# A nanobody against a MarR-type helix-turn-helix protein

A glutamate sits on one of the target's helices, a negative charge with methionine, leucine and tryptophan for company. It belongs to an HTH marR-type domain-containing protein from Actinomycetota, and our binder is a 120-residue nanobody. Every structure and every effect on binding we discuss is computed, and none is measured.

Here is the target, which may be one domain of the full protein: MKPSAEQSRYIETVGRFWESVSGSRTAGRLLGWLMICEPVHQSAADLISTLDVSAGSVSTQMRVLERLDLVERVTFPGDRARYYQLQPDAWMRAMHNEQERLIAMRKVAEAGQAVLPNSRPERVLGLAETTSLLIDEWPALMERIAERAKQGRQ

And here is the starting nanobody: EVQLVESGGGLVQAGGSLRLSCAASGFTVGDFDMTWYRQAPGKEREWVAAIIPSGRLDYADSVKGRFTISRDNSKNTVYLQMNSLKPEDTAVYYCNVLDLGFLFRVRFYWGQGTQVTVSS

The predicted pose of the binder on its target:
């Protein structure tokens, strides 16, 4: 299926956004189509044809999107093709999992203990404190947001 | 500063085995997703196998049961053990590191590749 003009604009909007945060416009274009495509599941061949992207790009960028828990692979009985689709509740799942990436910041903060400056040590200690609070509070925050989203409140 | 050097490729008969190595420098392999890709002549590069920091493994369907990815943190090296090799496994094999940062930040780097040729 070919995207409409409006759908194509959306795909490029997501592409530009994703390029700015992840460095990959192609991953963003793939993600943007998976958010609006019909049917919900798309084969690698569908993605290549629809978005005019290479098979190598699909292979590489879909691995990244799966690792971020935004996309999942699916298969169907009697069909040998591998399909991709947006994860159920993809954005909440992906944001929840961002806690894993805060652990890398904590490692940087912990390394600072060995080189703690005498003057304004809060330059180092502040990173540790802020990161620790973010990690500690992240699951409860994501749970609260998820509950509010299910209730349909703002 | 990040470098990945693949080795261990060569010519092998169908049914044989090879072990590929990816020696990393500039980062610790245990902290990042490490992935093998391959590119056959006239084909696009395709994903083969991955190992993530937790130790979880993932494989392309075409290689499940025949290939095993592993890592040795003391040598900062990732391995791909390839058993029951078939002519369709002939390709240049590339090592890749994937760095996922906060707020969907993504970086990845490639090695130069090592040739694997499987003869009938």
């Amino acid at each position: 299926m070919k995207p409409s003009a409006e759908q194509s604009r959306y795909i490029e909007t997501v592409g530009r956004f994703w390029e700015s945060v992840s460095g990959s416009r192609t991953a963003g274009r793939l993600l943007g189509w998976l958010m609006i495509c019909e049917p919900v599941h798309q084969s690698a061949a569908d993605l290549i044809s629809t978005l005019d992207v290479s098979a190598g790009s699909v292979s590489t960028q879909m691995r990244v999107l799966e690792r971020l828990d935004l996309v999942e692979r699916v298969t169907f009985p009697g069909d040998r093709a591998r399909y991709y689709q947006l994860q159920p509740d993809a954005w909440m799942r992906a944001m929840h999992n961002e806690q894993e990436r805060l652990i890398a910041m904590r490692k940087v903060a912990e390394a600072g203990q060995a080189v703690l400056p005498n003057s304004r040590p809060e330059r180092v200690l502040g990173l540790a404190e802020t990161t620790s609070l973010l990690i500690d509070e992240w699951p409860a925050l994501m749970e609260r947001i998820a509950e509010r989203a299910k209730q349909g409140r703002q | 500063e990040v470098q990945l050097v693949e080795s261990g490729g060569g010519l092998v008969q169908a049914g044989g085995s090879l072990r590929l190595s990816c020696a990393a420098s500039g980062f610790t392999v245990g902290d990042f997703d490490m992935t093998w890709y391959r590119q056959a002549p006239g084909k696009e590069r395709e994903w083969v196998a991955a190992i993530i920091p937790s130790g979880r493994l993932d494989y392309a369907d075409s290689v499940k049961g025949r290939f095993t990815i592993s890592r040795d943190n003391s040598k900062n090296t990732v391995y791909l053990q390839m058993n029951s090799l078939k002519p369709e496994d002939t390709a240049v094999y590339y090592c890749n590191v994937l760095d996922l940062g906060f707020l969907f930040r993504v970086r990845f780097y490639w090695g130069q590749g090592t040739q694997v040729t499987v003869s009938s």

Numbering runs sequentially along each chain, with no antibody scheme. Mutations are always in the nanobody. Each mutant is built on the best design so far, which we call the baseline, and compared with it.

## The arginine-rich face

We begin with Leu100Asp in CDR3. The leucine rests against the target's Arg67, Leu68 and Arg101. Predicted binding is sharply reduced, and the calculation cannot place the mutant reliably. An acid between arginines sounds attractive, but this position probably needs to cover their hydrocarbon stems and the neighboring leucine, which a short, charged side chain does poorly.

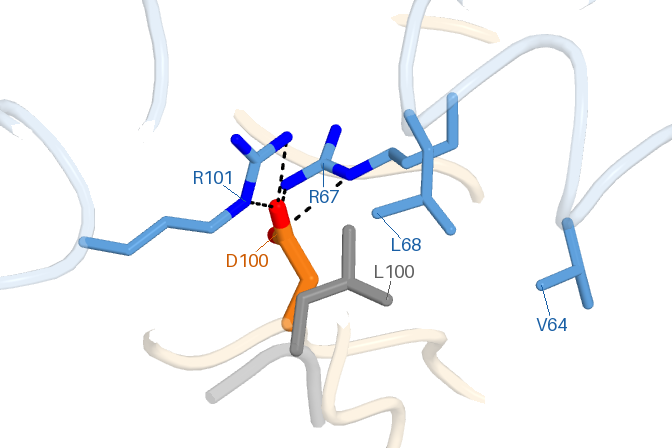
Leu100Asp, with the old side chain in gray, the new one in orange, and target Val64, Arg67, Leu68 and Arg101 in blue. Here and below, any dashes link polar atoms that lie close in one sampled model; the text follows the consensus of the predictions, so the two can differ.

Asp58Glu lengthens a CDR2 acid that forms a salt bridge with the target's Arg73. Predicted binding is essentially unchanged, so we keep the aspartate. The glutamate pairs with target Arg63 instead, apparently trading one salt bridge for another of similar worth.

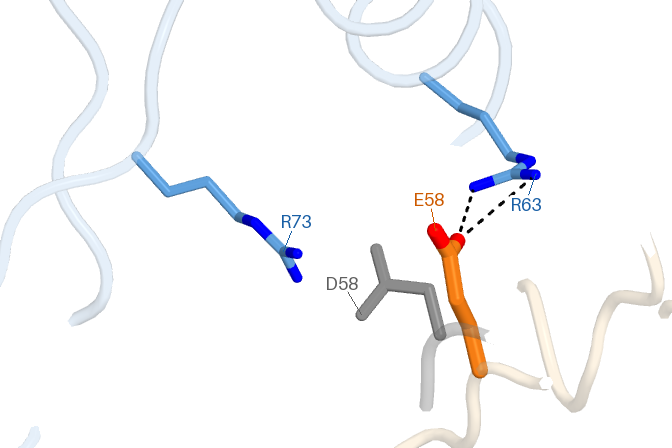
Asp58Glu with target Arg63 and Arg73.

## The CDR3 tip and its flanks

Now consider Leu103Glu. The leucine's backbone makes a hydrogen bond to the target's Glu98, the glutamate we opened with. This mutant is predicted to bind far worse, and no convincing complex emerges. Placing one carboxylate near another may well repel the loop.

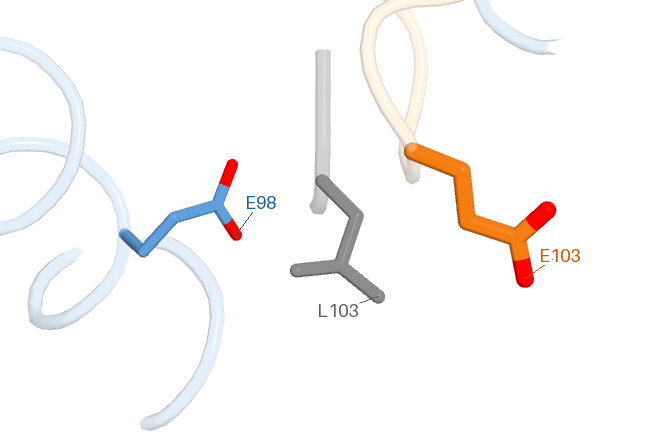
Leu103Glu beside target Glu98.

Leu103Gly removes the side chain at the same position, where the leucine's backbone bonds to target Glu98. Predicted affinity increases, and this becomes our baseline. The backbone bond survives, and the nanobody's framework Glu44 gains a hydrogen bond to the backbone of target Gly56. Glycine can adopt backbone angles that other residues find costly, so it may let the loop settle more comfortably.

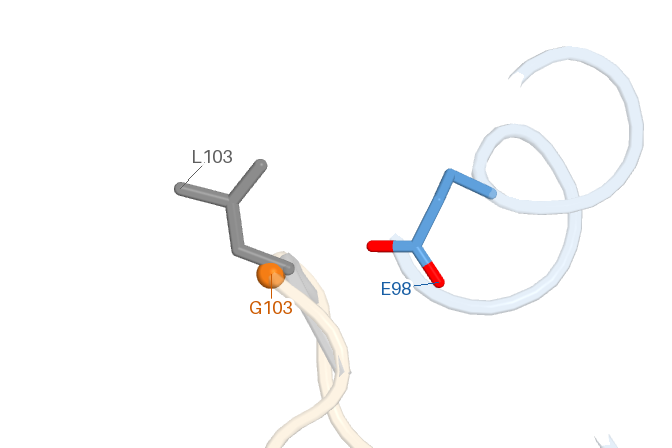
Leu103Gly beside target Glu98.

Val106Ile adds a methyl group to a residue nestled against the target's Ser22 and Val64. The calculation strongly disfavors it. The isoleucine keeps both neighbors and adds a backbone-to-backbone hydrogen bond with Ser22, while the nanobody's Glu44 loses its bond to target Gly56. These contacts hardly explain so large a drop, though the extra bulk may shift the whole nanobody.

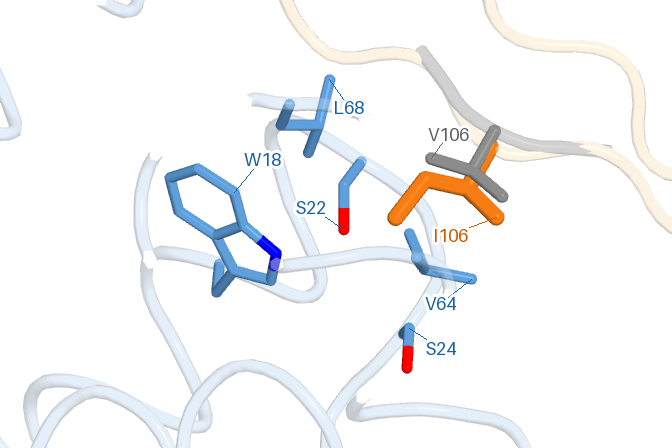
Val106Ile among target Trp18, Ser22, Ser24, Val64 and Leu68.

With Phe104Met we exchange a ring for a flexible chain. The phenylalanine sits among the target's Trp18, Leu68, Ala94, Met95 and Glu98, and its backbone bonds to Glu98. The mutant comes out far behind in the prediction, with no dependable binding geometry. Methionine is hydrophobic too, so the pocket seems to need the breadth and rigidity of the ring.

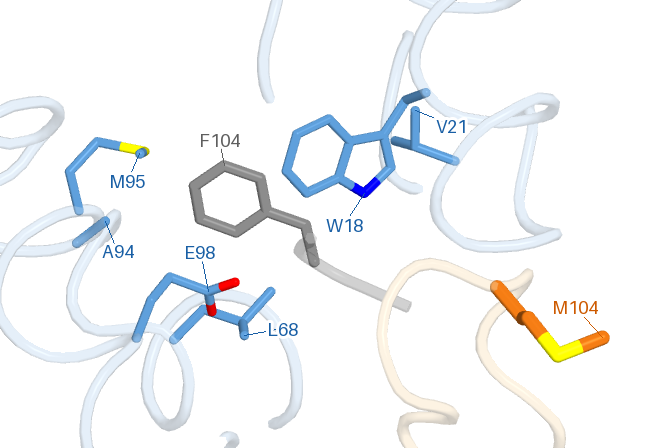
Phe104Met laid onto the baseline pose, with target Trp18, Val21, Leu68, Ala94, Met95 and Glu98.

## The CDR1 contact

Over in CDR1, Asp31Ala takes the charge from a residue that forms a salt bridge with the target's Lys107. Predicted affinity decreases steeply, and the nanobody's position becomes uncertain. Losing that charge pair is the simplest explanation, although the aspartate might also help shape its own loop.

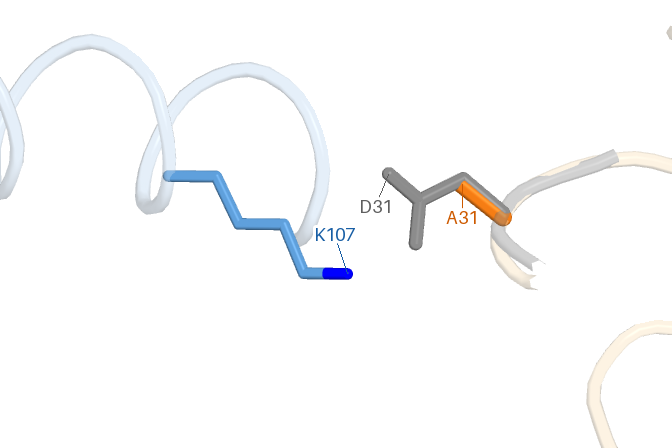
Asp31Ala laid onto the baseline pose, with target Lys107.

## CDR3 along the target's helices

Back in CDR3, Gly103Val puts a branched side chain on the residue whose backbone bonds to target Glu98. The mutant is predicted to bind much worse and has no trustworthy pose. Valine is uncharged and smaller than the original leucine, so neither charge nor size alone accounts for this. Its branch lies right next to the backbone and probably restricts the loop's shape.

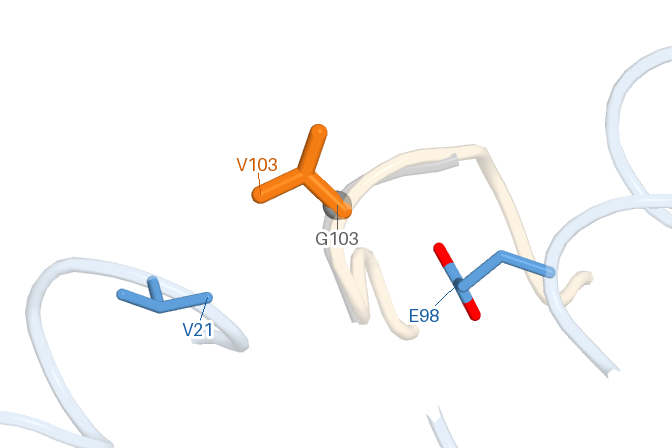
Gly103Val with target Val21 and Glu98.

Phe104Gln places an amide where the ring meets the target's Trp18, Leu68, Ala94, Met95 and Glu98. Predicted binding is greatly reduced, and the complex cannot be modelled with confidence. Like methionine, glutamine lacks the flat ring, and it presumably pays a further price for bringing a polar group into a mostly oily pocket.

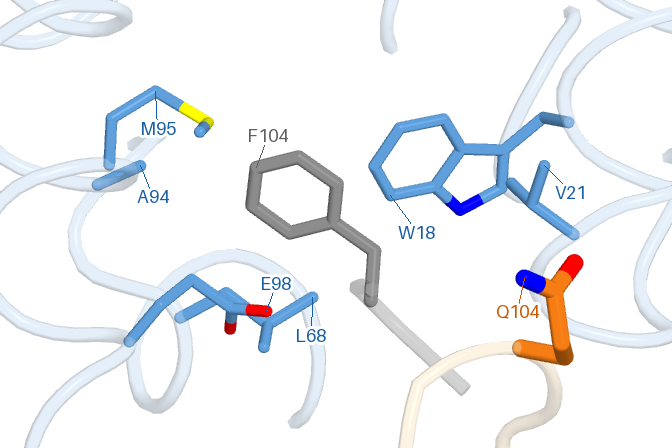
Phe104Gln laid onto the baseline pose, with target Trp18, Val21, Leu68, Ala94, Met95 and Glu98.

Phe102Val shrinks a nearby phenylalanine, one that lies against the target's Glu98, Arg101, Leu102 and Trp138. The calculation disfavors this heavily and settles on no clear arrangement. Valine is likely too short to reach across the surface that the ring covers.

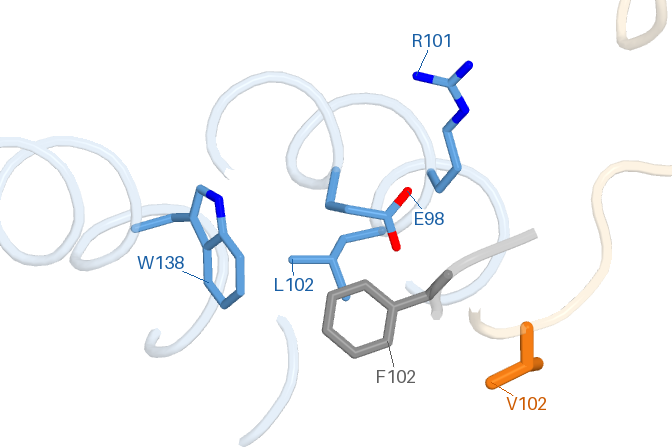
Phe102Val laid onto the baseline pose, with target Glu98, Arg101, Leu102 and Trp138.

Gly101Ala adds a single methyl to a residue that only grazes the target's Glu98 and Arg101. In the prediction it falls far behind, without a reliable pose. Such light contacts do not explain the result. Perhaps the loop needs a glycine to bend here, or there is no room for a side chain.

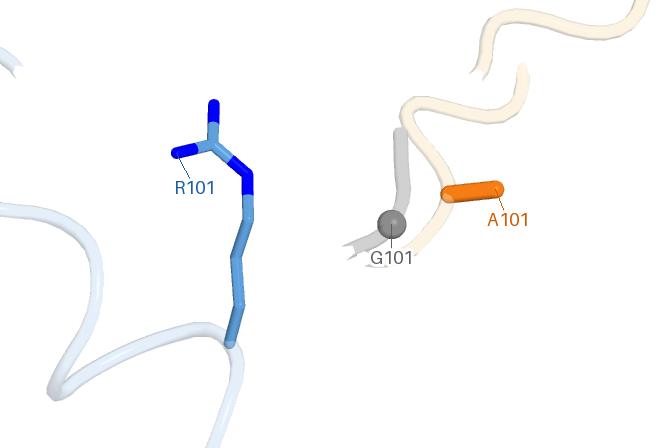
Gly101Ala beside target Arg101.

Arg105Tyr replaces a positive charge with an aromatic ring, at a position that just brushes the target's Val21 and Ser22. Predicted affinity drops a long way, and the docking is left unresolved. Again the contacts tell us little. The arginine may contribute through its charge, or by supporting the loop.

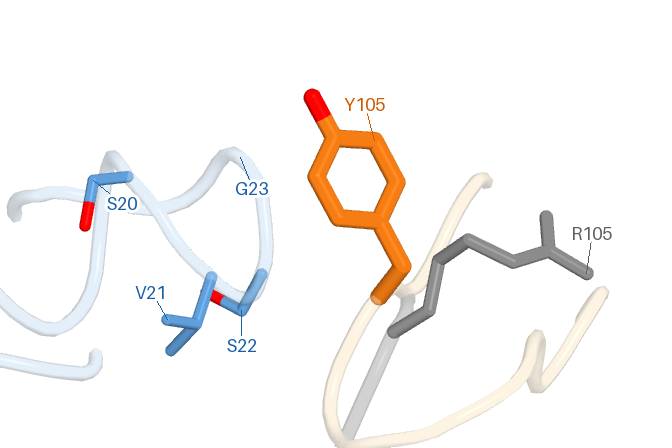
Arg105Tyr with target Ser20, Val21, Ser22 and Gly23.

Phe102Tyr adds a hydroxyl to the ring that lies on target Glu98, Arg101, Leu102 and Trp138. This mutant is predicted to bind far worse, with no credible placement. Taken with the valine result, that suggests a close fit: the site wants a full ring but has no room, or no partner, for a polar tip.

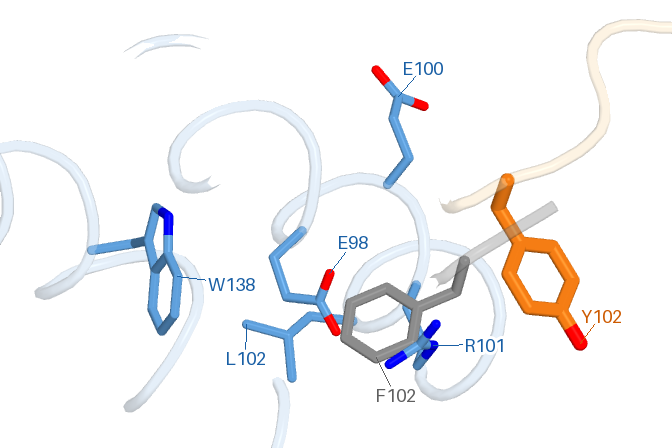
Phe102Tyr with target Glu98, Glu100, Arg101, Leu102 and Trp138.

## From the base of CDR3 to its tip

Phe108Tyr makes the same chemical change near the base of the loop, where the phenylalanine contacts the target's Thr60 and Val64. Predicted binding stays about level, and the baseline stands. The tyrosine remains on Thr60 and forms a hydrogen bond to target Gln61. Elsewhere, the nanobody's Trp47 gains a backbone hydrogen bond to target Ser59, while its Phe104 loses touch with target Leu68. The gains and losses appear to cancel.

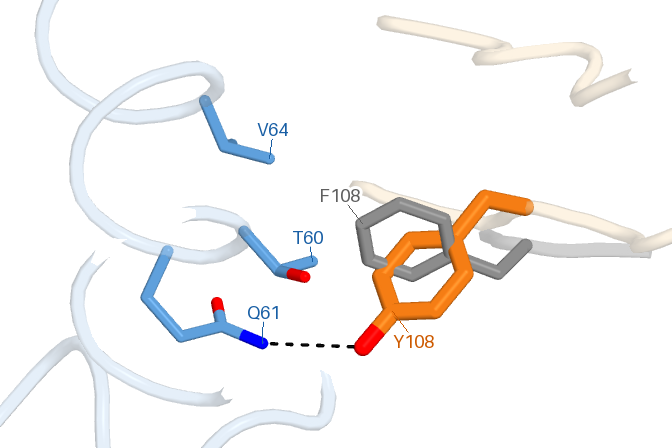
Phe108Tyr with target Thr60, Gln61 and Val64.

Arg105Phe offers a purely nonpolar ring in place of the arginine that skims target Val21 and Ser22. It is strongly disfavored by the calculation, which finds no well-defined complex. Since tyrosine fares similarly, the hydroxyl is unlikely to be the issue. Either ring may fit badly, or the loop may miss the arginine's charge and flexibility.

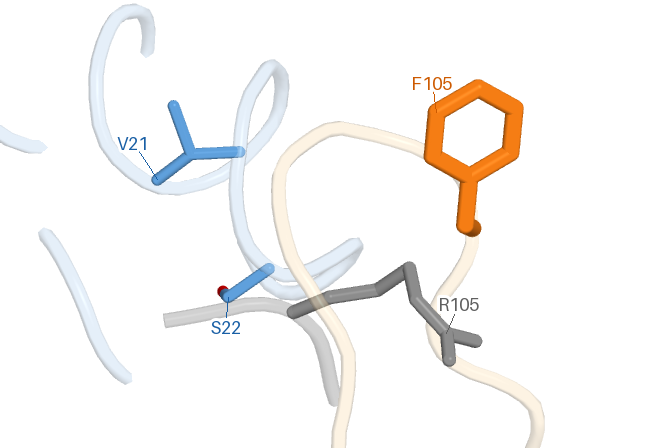
Arg105Phe laid onto the baseline pose, with target Val21 and Ser22.

Gly103Asp puts a short acid on the residue that bonds through its backbone to target Glu98. Predicted binding is severely reduced, and the pose is uncertain. This echoes the glutamate mutant and is consistent with repulsion from Glu98, on top of losing glycine's freedom.

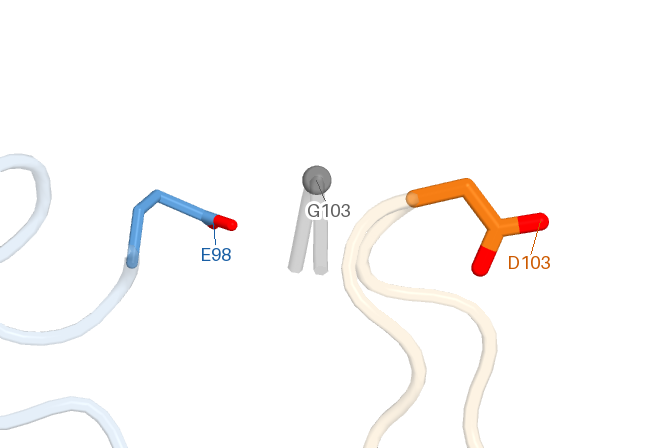
Gly103Asp beside target Glu98.

Phe108Gln swaps the ring on the target's Thr60 and Val64 for a slimmer, polar side chain. It comes out ahead in the prediction, and we carry it forward as the baseline. The glutamine makes only slight contact with target Gln61 and Val64. Meanwhile the nanobody's Trp110 comes to rest on target Thr60, and its Trp47 gains the backbone bond to Ser59. Its Glu44 loses the bond to target Gly56, and its Phe104 moves off Leu68.

The tyrosine mutant also has the Trp47 bond, so that alone is unlikely to be the cause. More plausibly, removing the ring lets the framework sit better against the target.

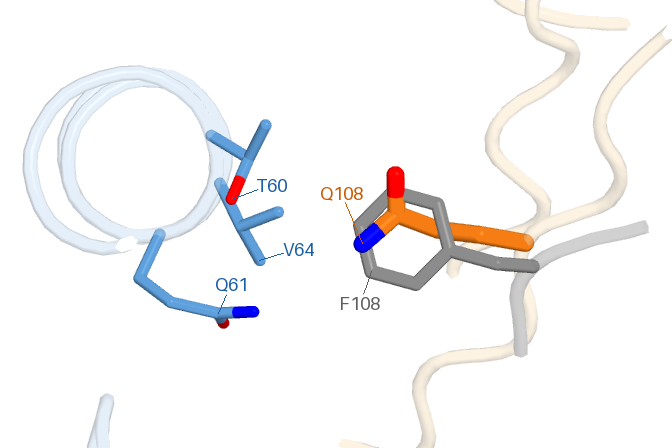
Phe108Gln with target Thr60, Gln61 and Val64.

On this baseline, Gly103Leu restores the original side chain where the glycine's backbone bonds to target Glu98. Predicted affinity decreases, so the glycine stays. The leucine keeps the backbone bond, which suggests that the difference lies in how easily the loop holds its shape. Glycine is thus favored over leucine with either phenylalanine or glutamine at position 108.

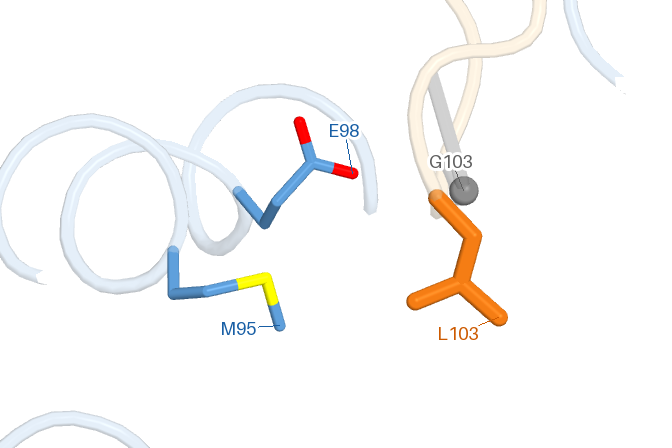
Gly103Leu with target Met95 and Glu98.

## What this target wants

The best design overall is Leu103Gly+Phe108Gln. It is predicted to bind far better than the starting nanobody, although confidence in its modelled interface is only moderate.

Its sequence is: EVQLVESGGGLVQAGGSLRLSCAASGFTVGDFDMTWYRQAPGKEREWVAAIIPSGRLDYADSVKGRFTISRDNSKNTVYLQMNSLKPEDTAVYYCNVLDLGFGFRVRQYWGQGTQVTVSS

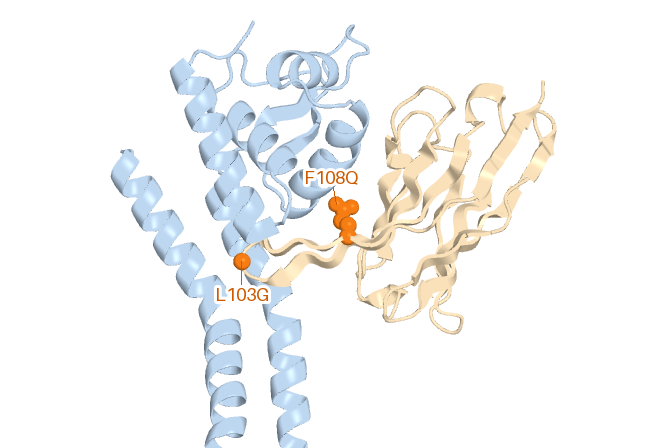
The final complex, with the target in pale blue, the nanobody in pale orange and the side chains that differ from the start as orange spheres.

The predictions favor a hydrophobic CDR3 with closely fitted side chains. The nanobody's Leu100 covers target Arg67, Leu68 and Arg101. Its Phe102 reaches target Leu102 and Trp138, its Phe104 fills the pocket by Trp18 and Met95, and its Val106 fits against Ser22 and Val64. The backbone at nanobody positions 103 and 104 bonds to target Glu98. Glycine is preferred at 101 and 103, and arginine over an aromatic ring at 105. At 108, glutamine is favored, with the framework's Tyr37 and Trp110 covering target Thr60.

Around this core, acids meet the target's arginines: nanobody Asp33 pairs with Arg67, Asp58 with Arg63 and Arg73, and Asp61 with Arg82. Only position 58 is varied among these, and either acid serves. Asp31 is also favored over alanine, although its salt bridge to target Lys107 does not appear in the final model.

The calculations argue against acids at nanobody positions 100 and 103, valine at 103, loss of either ring at 102 or 104, and even small additions at 101, 102 or 106.